Interviewer: An aspartate sits on a strand of our target, a Corynebacterium thioesterase, with a negatively charged side chain within reach of a nanobody.

The target sequence is: MARMVATVQERPLSAGEIAIFNAHNHGFGELLGLDFTFVSKDEVRAQLEVKPEHHQPWGAANGGLYCSIAESVGSIASFVAAAAPVVGINNNTDFIRSVSDGILEAVATPVQLGRRTHIWCIEMHQAGKLIARTNLRTMVNP

The starting nanobody is: DVQLVESGGGLVQPGGSLRLSCAASESILSKFSMAWYRQGPGEQRELVAVIDSEGGTDYADSVKGRFTISRDNAKNMVYLLMSNLRPEDTAVYYCNRNVRQPWGQGTQVTVSS

Numbering runs sequentially along each chain, without an antibody scheme. How do the two meet?

Designer: Every structure and outcome here is computed, not measured. That aspartate is the target's Asp35, met by the binder's Arg97, Asn98 and Arg100 in CDR3. CDR1 lies against the target's strand residues Gln47, Glu49 and Ile103, while CDR2 and the framework cover a helix around Ala15 to Ile20.

Interviewer: Each variant is made from the incumbent, the best design so far. Would V99M help or hurt the predicted interaction?

Designer: Help, and it becomes the incumbent. At this CDR3 position, both valine and methionine rest against the target's Ala23. The longer, flexible methionine may fit that small nonpolar surface more comfortably.

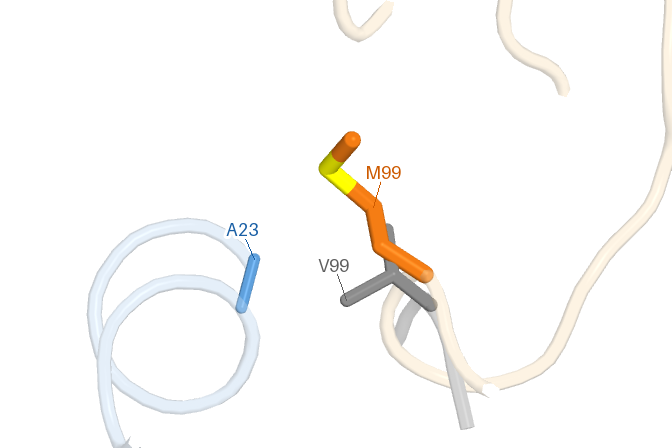
V99M beside the target's Ala23, with the old side chain gray, the new one orange and target residues blue. Only one of the repeated predictions is pictured each time, with dashes for its possible hydrogen bonds; the discussion ignores those that don't recur across predictions.

Interviewer: I'm curious whether Q101N leaves the target bound more firmly.

Designer: No, about as firmly in the prediction, so Gln101 stays. Neither amide keeps a steady hold on the target from this CDR3 position, so shortening it probably changes little.

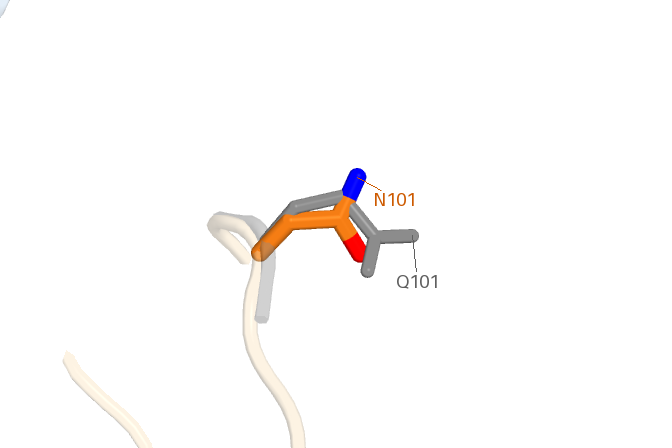
Q101N, with no target residue close enough to draw.

Interviewer: Where does the L29I variant land relative to the incumbent?

Designer: Above it in predicted binding, so Ile29 joins Met99. Neither side chain at this CDR1 position steadily touches the target, and the binder's Phe32 loses its contacts with the target's Asp35 and Gln47. The contacts don't explain the gain, though a branched side chain might reshape the loop.

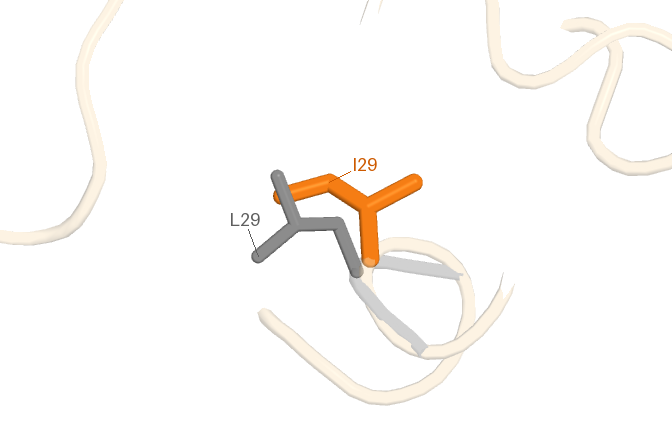
L29I, with no target residue near enough to show.

Interviewer: What's the likely effect of D58R/N98G/R100I?

Designer: Likely a large loss in binding, with no reliable placement on the target. In the incumbent, CDR2's Asp58 hydrogen-bonds to the target's Ser14 and Gly16 backbone, Asn98 hydrogen-bonds to Asp35, and Arg100 forms a salt bridge with Asp35. All these side chains change together, so none can be singled out.

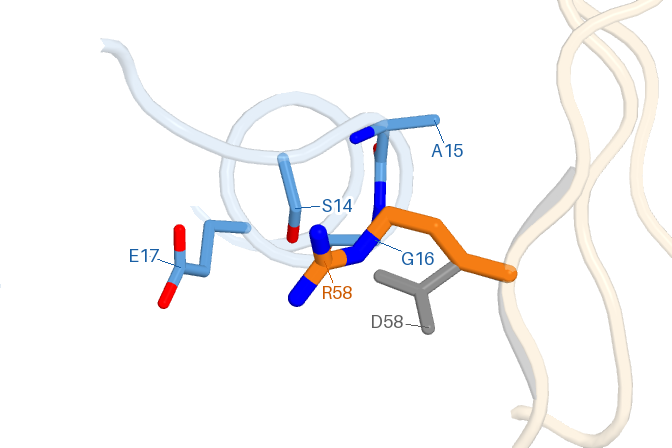
D58R near the target's Ser14, Ala15 and Gly16, with the variant laid onto the earlier pose.

Interviewer: True or false: the R100Y variant binds less tightly than the incumbent.

Designer: True, far less tightly by prediction. Besides pairing with Asp35, the binder's Arg100 touches the target's Gly33 and hydrogen-bonds to the Leu34 backbone. Tyrosine is neutral and stiffer, which may be why no dependable complex emerges.

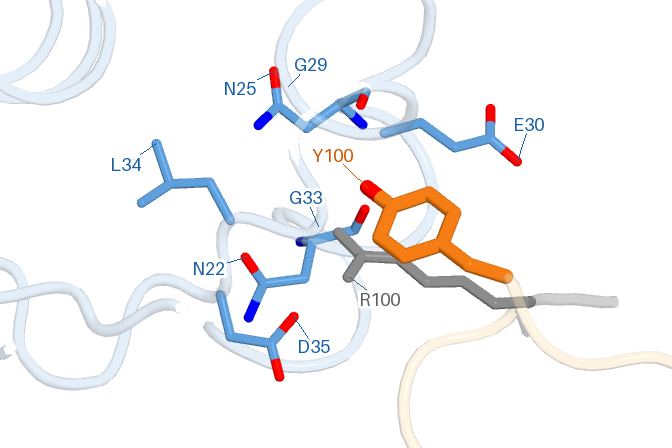
R100Y near the target's Gly33, Leu34 and Asp35, with the variant laid onto the earlier pose.

Interviewer: Would R100W help or hurt?

Designer: Hurt, badly, in the model. Tryptophan spreads across the target's Asn22, Glu30, Gly33, Leu34 and Asp35, and the binder's Phe32 regains Gln47. But the salt bridge and backbone hydrogen bond are gone, and broad coverage by a bulky ring apparently doesn't compensate.

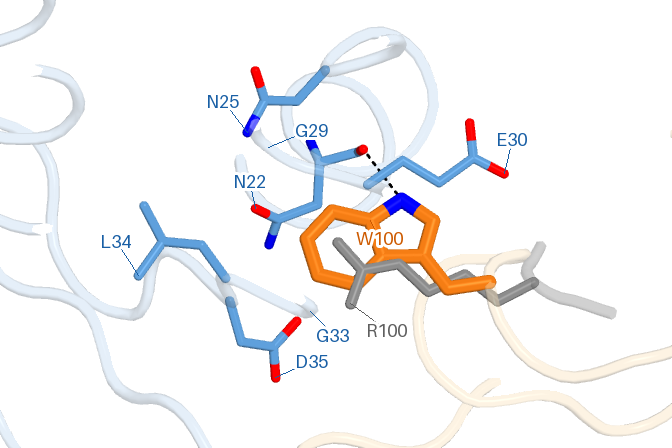
R100W among the target's Asn22, Glu30, Gly33, Leu34 and Asp35.

Interviewer: Does I28P/V50L/D58E leave the target bound more firmly?

Designer: No, much less firmly, as predicted, and its position is uncertain. The incumbent's Ile28, in CDR1, leans on the target's Glu49 and Ile103, while Val50, in CDR2, meets Ala15 and Ala19. Proline constrains the backbone, and leucine and glutamate add length beside the helix. Any of these could be responsible.

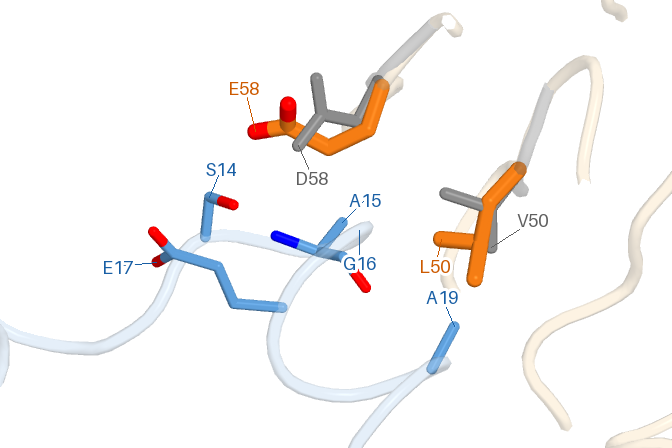
V50L/D58E near the target's Ser14, Ala15, Gly16 and Ala19, with the variant laid onto the earlier pose.

Interviewer: Where does K31I land?

Designer: Far below the incumbent in predicted binding, without a trustworthy docking arrangement. CDR1's Lys31 touches the target's Ile103 and hydrogen-bonds to Gln47 through its own backbone. Isoleucine could keep that bond in principle, so perhaps its branching disturbs the loop.

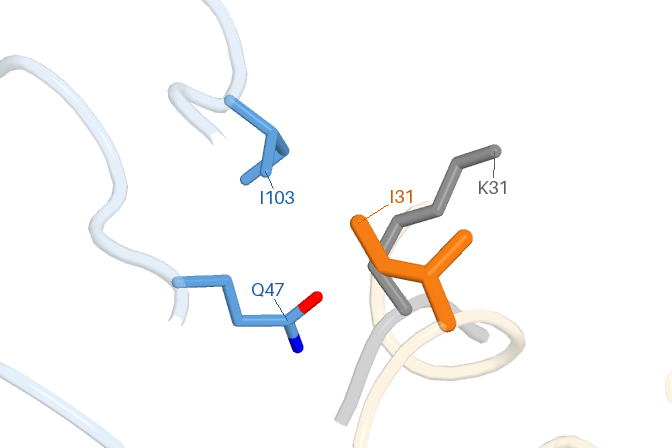
K31I beside the target's Gln47 and Ile103.

Interviewer: What's the likely effect of R100N?

Designer: Likely a steep drop in binding, and the model cannot settle on a complex. Asparagine can donate hydrogen bonds, but it lacks the reach and charge that presumably let arginine engage both the target's Leu34 backbone and Asp35.

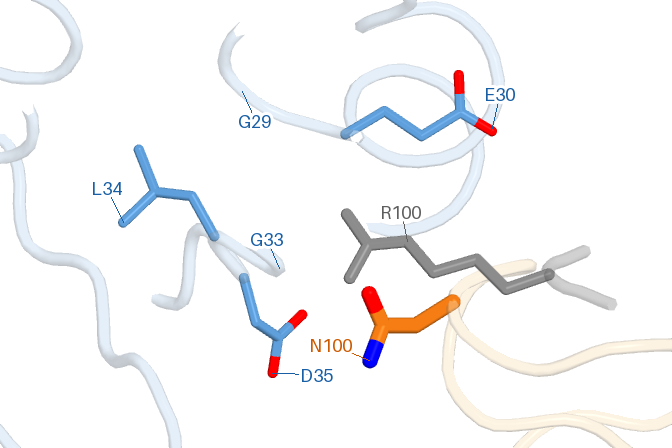
R100N near the target's Gly33, Leu34 and Asp35.

Interviewer: True or false: K31R/R97P/R100T binds less tightly.

Designer: True, with a large predicted loss and no convincing pose. The incumbent's Arg97 hydrogen-bonds to the target's Gly33 backbone and, like Arg100, pairs with Asp35. Removing both charges while putting proline in CDR3 is a plausible cause, but the bulkier charged group at position 31 isn't tested separately.

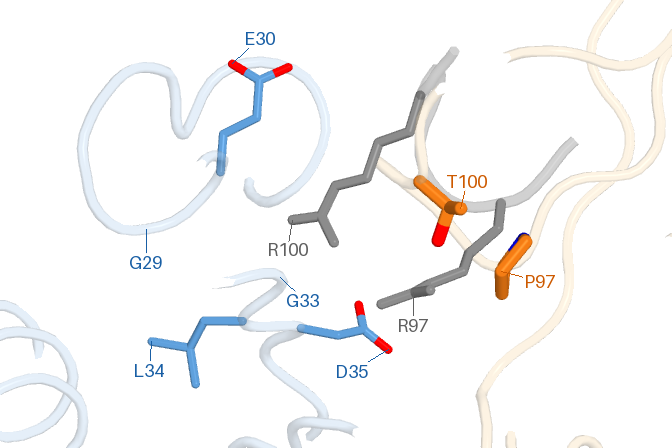
R97P/R100T near the target's Gly33, Leu34 and Asp35.

Interviewer: Would I28L help or hurt?

Designer: Hurt, in the prediction, though not drastically. Leucine still meets the target's Glu49 but loses Ile103. The two side chains are isomers, which suggests that shape matters for reaching that nonpolar partner.

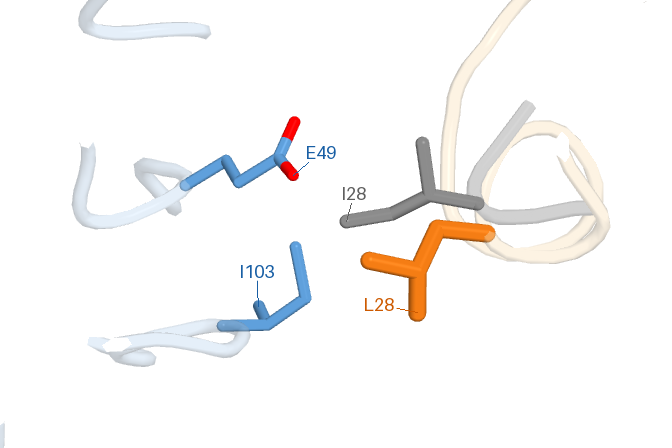
I28L beside the target's Glu49 and Ile103.

Interviewer: And does I28P alone leave the target bound more firmly?

Designer: No, it is expected to bind far less firmly. Proline holds neither Glu49 nor Ile103, and the binder's Arg97 loses its hydrogen bond to the target's Gly33. Some like-charge encounters also disappear, apparently without making up the difference. This replacement could account for the earlier I28P/V50L/D58E loss, though that doesn't clear its companions.

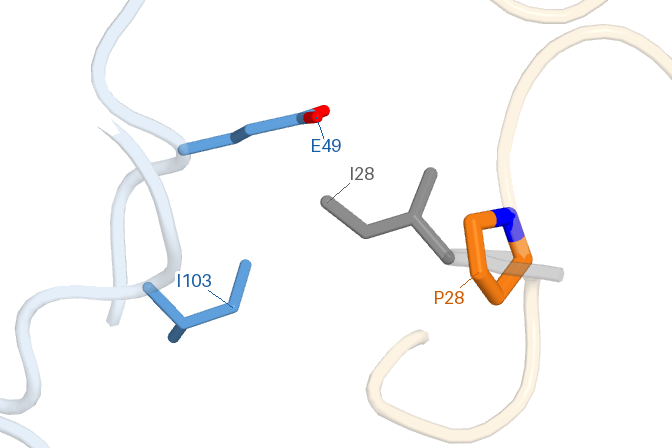
I28P near the target's Glu49 and Ile103.

Interviewer: Where does K31F/M99P/R100N land?

Designer: Far below in the prediction, with no credible placement. It puts a ring where lysine met the target's Ile103 and a rigid proline where methionine met Ala23. Since R100N alone already costs heavily, we learn little about those two.

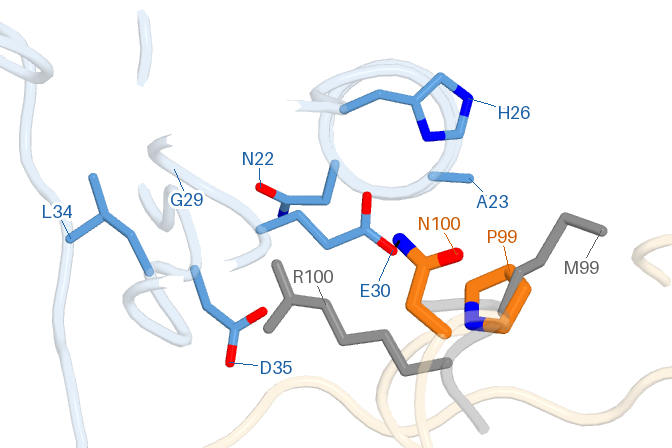
M99P/R100N near the target's Asn22, Ala23, Leu34 and Asp35.

Interviewer: What's the likely effect of F32I/G56S/N98E?

Designer: Likely a major loss in binding, with the pose unresolved. The incumbent's Phe32 rests on the target's Ile103, and CDR2's Gly56 only grazes Ala15. Asn98 touches Asn22 and hydrogen-bonds to Asp35, so glutamate there might be repelled, but this combination can't establish that.

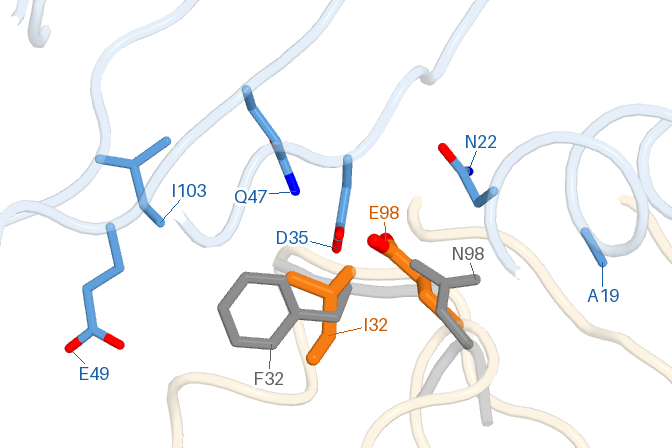
F32I/N98E near the target's Asn22, Asp35 and Ile103, with the variant laid onto the earlier pose.

Interviewer: True or false: M99R binds less tightly.

Designer: True, much less tightly in the model. Arginine still touches the target's Ala23, and the binder's Arg97 is no longer close to the like-charged Lys51, so the contacts offer no clear explanation. A charged group may simply be costly beside alanine.

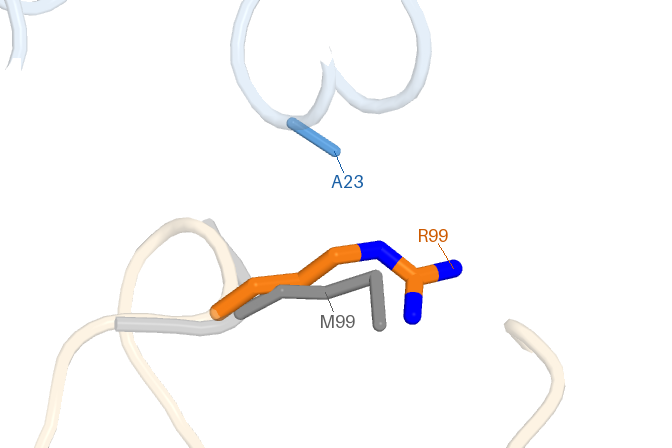
M99R beside the target's Ala23.

Interviewer: Would R100M help or hurt?

Designer: Hurt, severely, by prediction, leaving no reliable pose. Methionine retains much of arginine's length but cannot replace its polar bonds to the target's Leu34 and Asp35. With the rest of the incumbent unchanged, those bonds seem hard to give up.

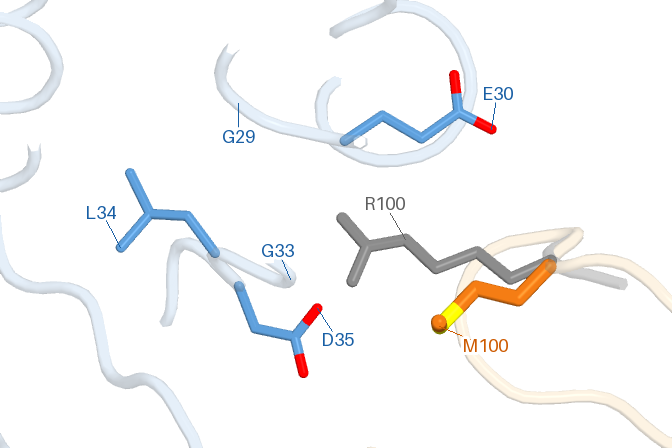
R100M near the target's Gly33, Leu34 and Asp35.

Interviewer: Does D58S leave the target bound more firmly?

Designer: No, less firmly in the prediction. Serine keeps the contact with the target's Ala15 and the hydrogen bond to the Gly16 backbone, but loses the bond to Ser14. Aspartate probably suits this spot because it reaches both partners, and negative charge is often favorable at the start of a helix.

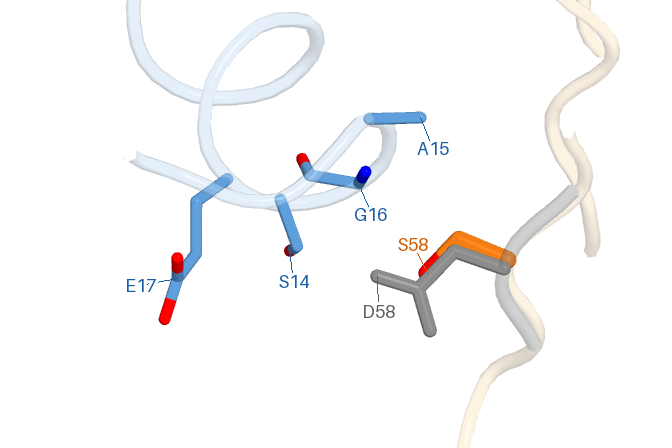
D58S beside the target's Ser14, Ala15 and Gly16.

Interviewer: Where does F32Y/M99G/R100I land?

Designer: Far above the incumbent in predicted binding, and it takes over. Tyr32 keeps the target's Ile103 and adds Asp35. Gly99 only brushes Ala19, Asn22 and Ala23, while Ile100 lies against Asn22 and Asp35. The framework gains contacts too: Tyr37 hydrogen-bonds to the Ala19 backbone and touches Ala23, and Leu47 reaches Gly16.

Both arginine salt bridges to Asp35 are gone, as are Arg97's bond to Gly33 and Asn98's side-on contact with Asn22. Perhaps glycine makes room for the helix to approach the framework, allowing a fit that no longer needs Arg100. No replacement is isolated, and R100I also appeared in a heavy loss, so the credit belongs to the combination.

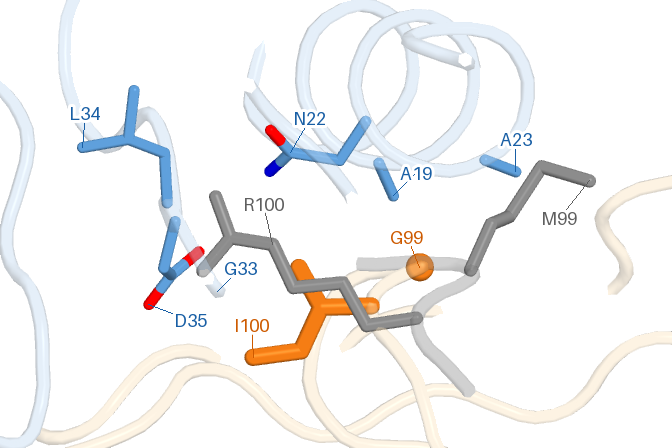
M99G/R100I near the target's Ala19, Asn22, Ala23 and Asp35, with the old binder laid onto the new pose.

Interviewer: Which design is best overall?

Designer: That one, with a confidently modelled interface and predicted binding far better than at the start. It carries L29I/F32Y/V99G/R100I relative to the original.

Its sequence is: DVQLVESGGGLVQPGGSLRLSCAASESIISKYSMAWYRQGPGEQRELVAVIDSEGGTDYADSVKGRFTISRDNAKNMVYLLMSNLRPEDTAVYYCNRNGIQPWGQGTQVTVSS

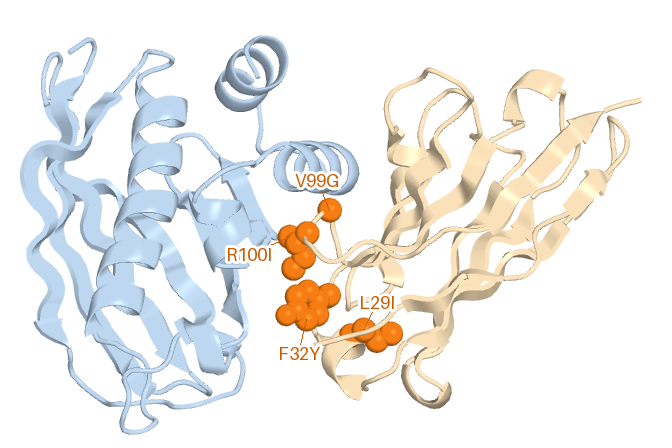
The final complex, with the target pale blue, the binder pale orange and side chains that differ from the start as orange spheres.

Interviewer: So what does this target want from a binder?

Designer: Along the strands, the predictions favor isoleucine at binder position 28 against the target's Glu49 and Ile103, with Ile29 supporting it indirectly in the same loop. They favor keeping Lys31, whose backbone bonds to Gln47, and the best design has an aromatic Tyr32 across Asp35 and Ile103. Along the helix, they favor Asp58 bonding to Ser14 and Gly16, with the binder's Tyr37, Leu47 and Val50 covering the small, mostly nonpolar residues.

In the best design's CDR3, Asn98 hydrogen-bonds to the target's Asn22, Asp35 and Phe36 backbone, Arg97 pairs with Glu49, and Gln101 now bonds to Glu30. Compact Gly99 and nonpolar Ile100 are favored together with Tyr32.

The predictions argue against leucine or proline at 28, isoleucine at 31, serine at 58 and arginine at 99. They also disfavor every lone replacement of Arg100 tried, so its salt bridge appears dispensable only when other positions change with it.